# Single swaps in a nanobody against a Streptomyces transcriptional regulator

The target is a transcriptional regulator from Streptomyces.

Target sequence: MSSASDAVGLRRARFARRLPATLAALAGPHHGAVSLPLHLAWSGLREFDLDHPRLRMSCYRIALAEGSHDDLVEYLNRDLILAMWPILRTLISRDIRDVWENAFGELKELDD

Starting nanobody, numbered sequentially along its chain: EVQLVESGGGLVQAGGSLRLSCVASGIGANLYAMAWYRQPPGNERDWVATIVRKRRSYADSVKGRFTVSRDNAKNTLYLQMNSLEPEDTATYYCWDILRNIWGQGTLVTVSS

All structures and binding effects described here are computed rather than measured.

## V52F

The first design puts phenylalanine in place of the binder's V52, a CDR2 residue resting against target D79, L82 and A83. There is reason to expect that V52F makes binding much weaker, so the starting sequence remains the baseline. The variant cannot be placed reliably on the target, perhaps because the ring is too large for the space beside this helix.

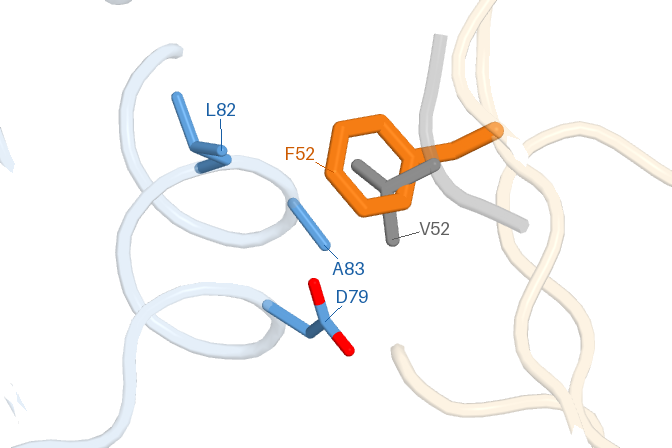
V52F beside target D79, L82 and A83, with the old side chain gray, the new one orange and target residues blue. Throughout, dashed lines are the polar contacts of just the one model drawn; the text counts only contacts that most of the models share.

## Y32L

In CDR1, Y32 contacts target A83 and is exchanged for leucine. Predicted engagement of the target persists essentially unchanged, and the swap is not kept. Leucine lies against target D111, while binder T50 gains a hydrogen bond to target D79. The aromatic ring itself appears dispensable.

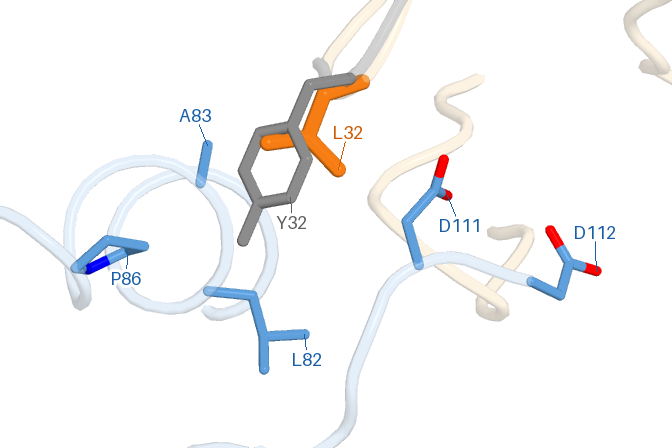
Y32L with target L82, A83, P86, D111 and D112.

## L98I

L98, in CDR3, sits against target A83 and M84, and here becomes isoleucine. The variant's engagement likely fades, and the baseline stands. No dependable pose emerges. Since the two residues are isomers, shape is the probable cause: branching next to the backbone may fit this surface poorly.

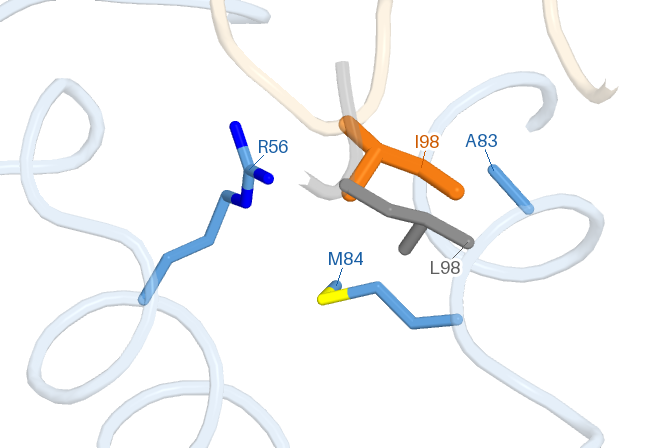
L98I with target R56, A83 and M84.

## I97R

Arginine replaces I97, a CDR3 residue whose backbone hydrogen-bonds to target R56. With this swap, the binder is predicted to hold the target far more loosely than the baseline does, so isoleucine stays. The binding geometry is uncertain, but a long, positive side chain may be hard to accommodate near the target's own arginine.

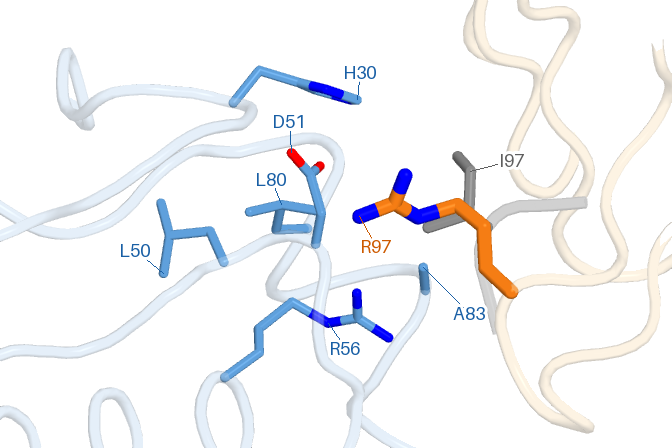
I97R among target H30, D51, R56, L80 and A83.

## L98Q

This design substitutes glutamine for L98, the leucine touching target A83 and M84. Weaker binding is to be expected, and the swap is set aside. The model gives no trustworthy placement. A polar amide is plausibly a poorer partner for these nonpolar residues in the baseline's present orientation.

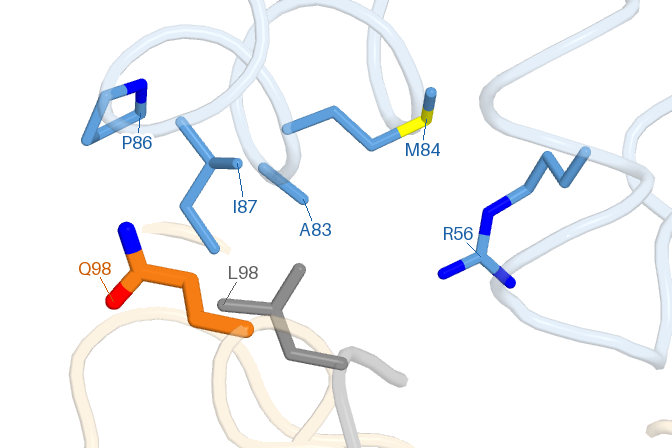
L98Q near target R56, A83, M84, P86 and I87.

## R53I

R53 in CDR2 hydrogen-bonds to the target backbone at L82, E106, L107 and E109. With isoleucine in its place, modelled engagement holds about level, and the baseline is retained. I53 meets target P86 and the pose shifts, with framework Y37 leaving target H31 to hydrogen-bond with target R78 and D79. These new interactions may offset the loss of the arginine's bonds.

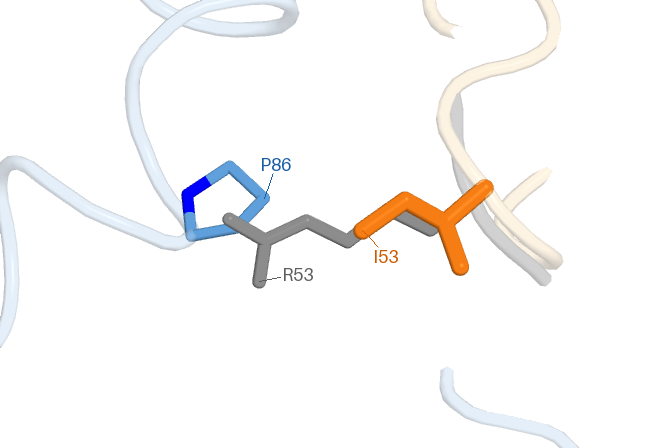
R53I near target P86, with the old binder laid onto the new pose.

## R55A

Alanine replaces CDR2 residue R55, which forms salt bridges with target E106 and E109 but also presses against the positively charged target R78. Engagement likely intensifies, and R55A enters the baseline. The alanine only grazes target R78 and L82. Relief of charge repulsion or crowding seems to outweigh the salt bridges, which often contribute little when exposed to water.

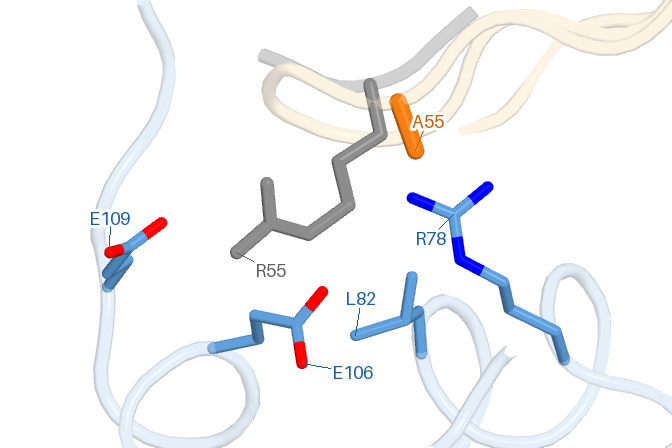
R55A with target R78, L82, E106 and E109.

## N100Y

N100 in CDR3, which hydrogen-bonds to the backbone of target D51, becomes tyrosine. The prediction is a looser hold than that of the R55A baseline, so asparagine is kept. Tyrosine leans on target D51 and P53 without making the hydrogen bond, suggesting that ring contact does not repay the lost polar interaction.

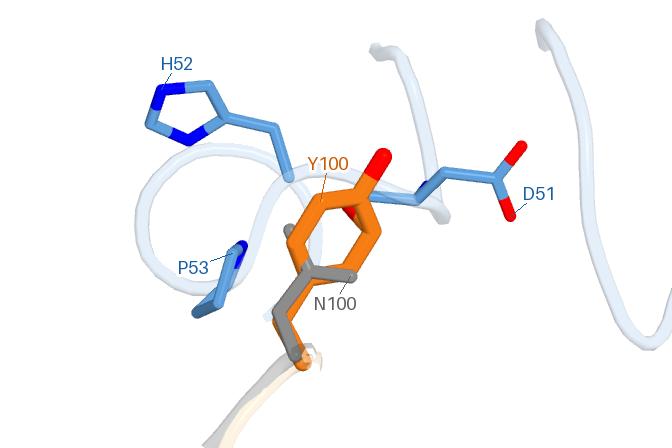
N100Y beside target D51, H52 and P53.

## L98A

This swap trims L98, still lying against target A83 and M84, to alanine. There is reason to expect much weaker binding, and the baseline is unchanged. No reliable complex is obtained. A methyl group probably cannot supply the packing on which this orientation depends.

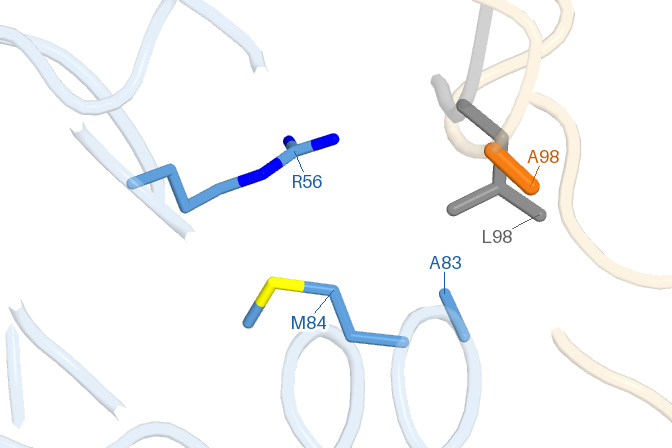
L98A with target R56, A83 and M84.

## L98M

Methionine offers an unbranched alternative to L98 at the contact with target A83 and M84. Computed engagement wanes, and leucine stays. Methionine reaches both of the same residues, so the contacts do not explain the decline. The cost of ordering a more flexible side chain is one possibility.

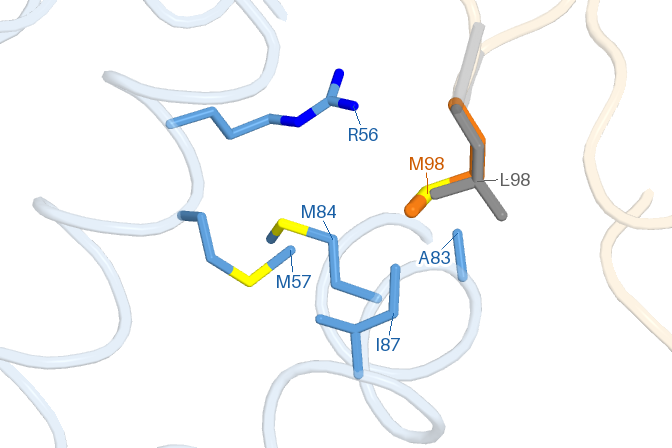
L98M among target R56, M57, A83, M84 and I87.

## Y32N

Binder Y32, which in this baseline touches target A83 and D111, is changed to asparagine. Engagement likely fades, and the swap is dropped. N32 makes no lasting contact, and binder R53 loses hydrogen bonds to the target backbone at L82, E106 and L107. Despite some new contacts elsewhere, removing bulk here may unsettle CDR2 in this pose.

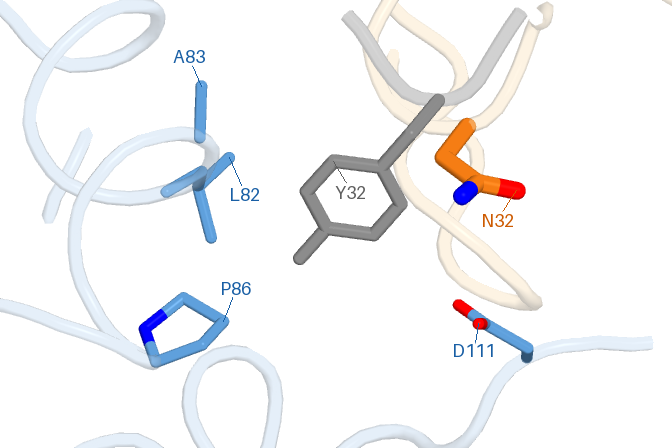
Y32N with target L82, A83, P86 and D111.

## L98V

Valine takes the place of L98, the partner of target A83 and M84. This binder is expected to grip far more loosely than the baseline and is not carried forward. Its pose is unresolved. Valine branches like isoleucine and is shorter than leucine, so it may combine an awkward shape with insufficient reach.

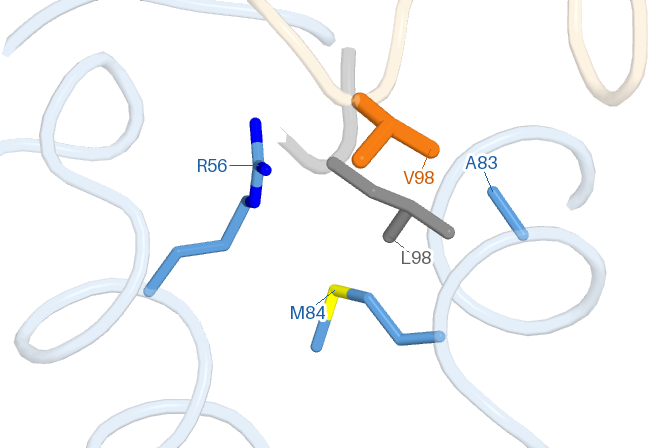
L98V with target R56, A83 and M84.

## S57I

S57 in CDR2 hydrogen-bonds to target D79 and is swapped for isoleucine. There is reason to expect that S57I makes binding much stronger, and it joins R55A in the baseline.

Isoleucine settles against target R78, L82 and E106, the area once bordered by binder R55. Leucine and the carbon stretches of the two charged side chains plausibly offer a nonpolar patch that serine cannot cover. The pose also shifts: binder Y37 gains a hydrogen bond to target D79, binder W47 moves from target H30 to A24 and R78, and binder Y32 loses its packing against target A83. The benefit may come from both the new side chain and this reseating.

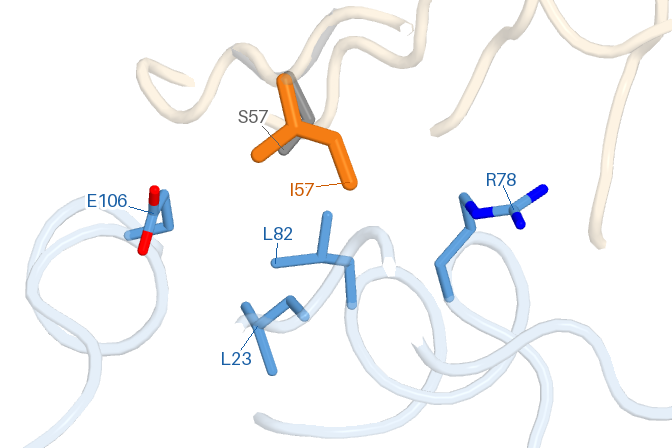
S57I with target L23, R78, L82 and E106, the old binder laid onto the new pose.

## Y32G

Glycine removes the side chain of Y32, which now only brushes target A83 and P86. Predicted engagement persists much as before, and tyrosine is retained. Glycine has no steady partner on the target. The contrast with Y32N probably reflects the shifted pose, in which this position has little contact to lose.

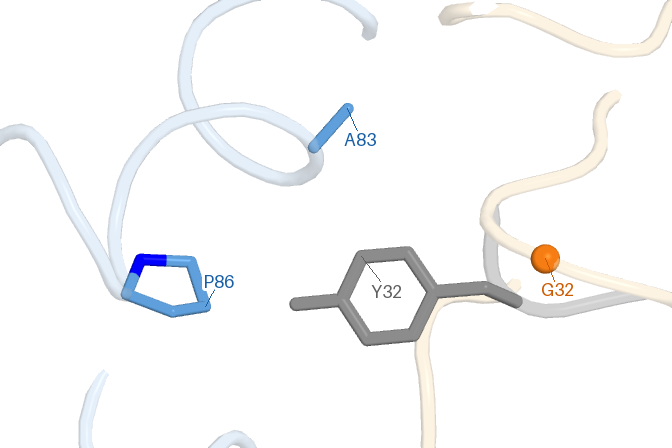
Y32G near target A83 and P86.

## R56K

The binder's own R56, in CDR2, makes marginal contact with target E106 and E109 and becomes lysine. Engagement likely remains steady, and the baseline stands. Lysine is equally peripheral, although binder K54 loses a backbone hydrogen bond with target E109. Exchanging one positive residue for another at the rim appears to matter little.

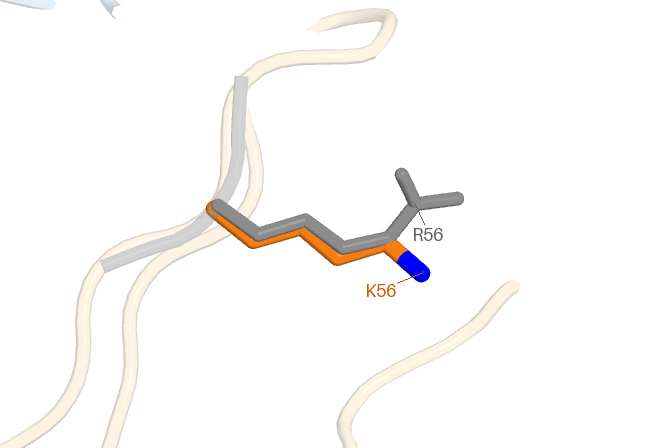
R56K, with no target residue close enough to be drawn.

## L98N

Asparagine replaces L98, which now touches target A83 and hydrogen-bonds through its backbone to target R56. The variant is predicted to bind about as tightly as the baseline and is not adopted. N98 scarcely reaches target A83, and binder I97 loses contact with target L80. This tolerance suggests that leucine matters less in the shifted pose, where it no longer packs against target M84, although asparagine is untested in the earlier one.

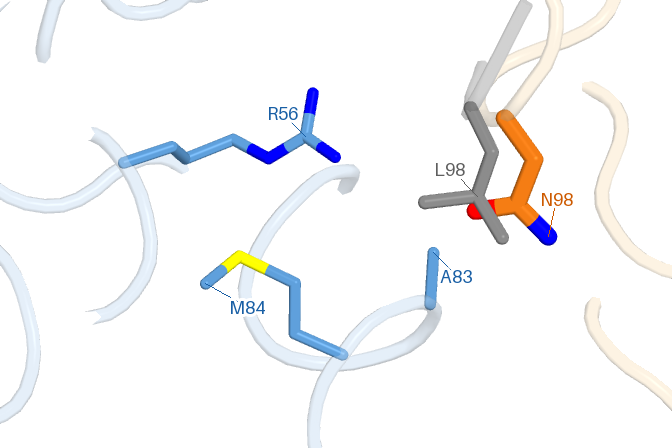
L98N with target R56, A83 and M84.

## R53G

Binder R53 now lies against target L110 and D112, forming a salt bridge with the latter, and is reduced to glycine. Stronger binding is to be expected, and R53G is added to the baseline. Glycine only skims target residues E109 to D112, but binder Y32 now contacts target L110 and D112 and hydrogen-bonds to the L110 backbone. Removing the arginine may let the target's C-terminal tail settle against the tyrosine, outweighing the loss of both the salt bridge and a hydrogen bond from binder W47 to target D79.

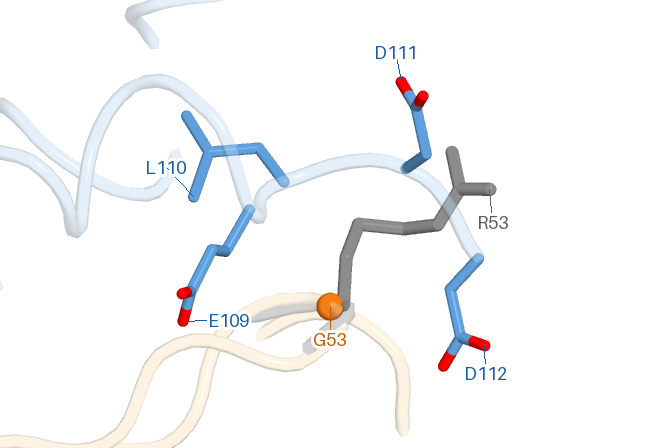
R53G beside target E109, L110, D111 and D112.

## I97F

Phenylalanine replaces I97, which is nestled against target D79, L80 and A83. Modelled engagement wanes sharply, and the swap is rejected. F97 touches target H30, D79 and A83 and makes a backbone hydrogen bond to target H31, but gives up L80. Binder W95 also loses target D79, and binder L98 loses its backbone bond to target R56. The larger ring seems to displace its CDR3 neighbours.

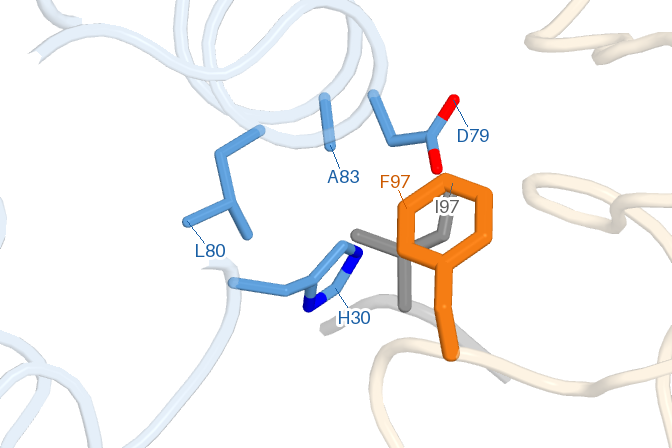
I97F with target H30, D79, L80 and A83.

## R53G, R55A and S57I together

The best design carries three CDR2 swaps, R53G, R55A and S57I. It is predicted to bind far better than the starting nanobody, through a confidently modelled interface.

Final sequence: EVQLVESGGGLVQAGGSLRLSCVASGIGANLYAMAWYRQPPGNERDWVATIVGKARIYADSVKGRFTVSRDNAKNTLYLQMNSLEPEDTATYYCWDILRNIWGQGTLVTVSS

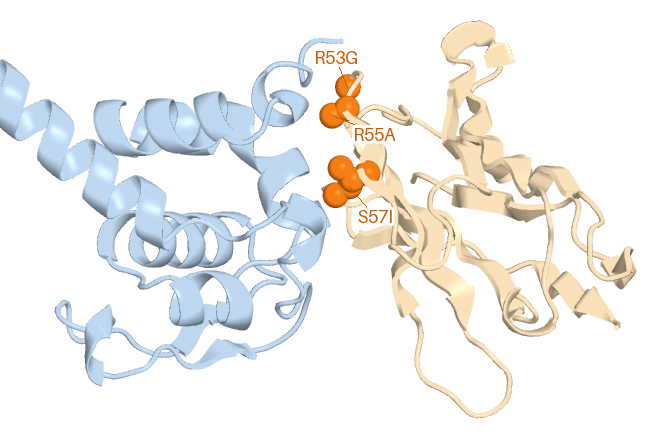
The whole final complex, with the target pale blue, the binder pale orange and the changes R53G, R55A and S57I as orange spheres.

The predictions favor a binder that covers the target's helical surface from R78 to A83 with medium-sized aliphatic side chains: valine at binder position 52 and isoleucine at 57 and 97. Around them, binder Y37 and T50 hydrogen-bond to target D79, while W47 and W95 add aromatic packing. Small residues are favored over arginine at binder positions 53 and 55, even though the nearby target tail is acidic. That tail is held instead by packing and by hydrogen bonds to its backbone from binder Y32, K54 and A55.

Leucine remains the safest choice at binder position 98, although its importance seems to depend on the pose, and asparagine is preferred to tyrosine at 100. The predictions argue against phenylalanine at 52 or 97, against arginine at 97, and against keeping a long, charged side chain merely because it forms a salt bridge.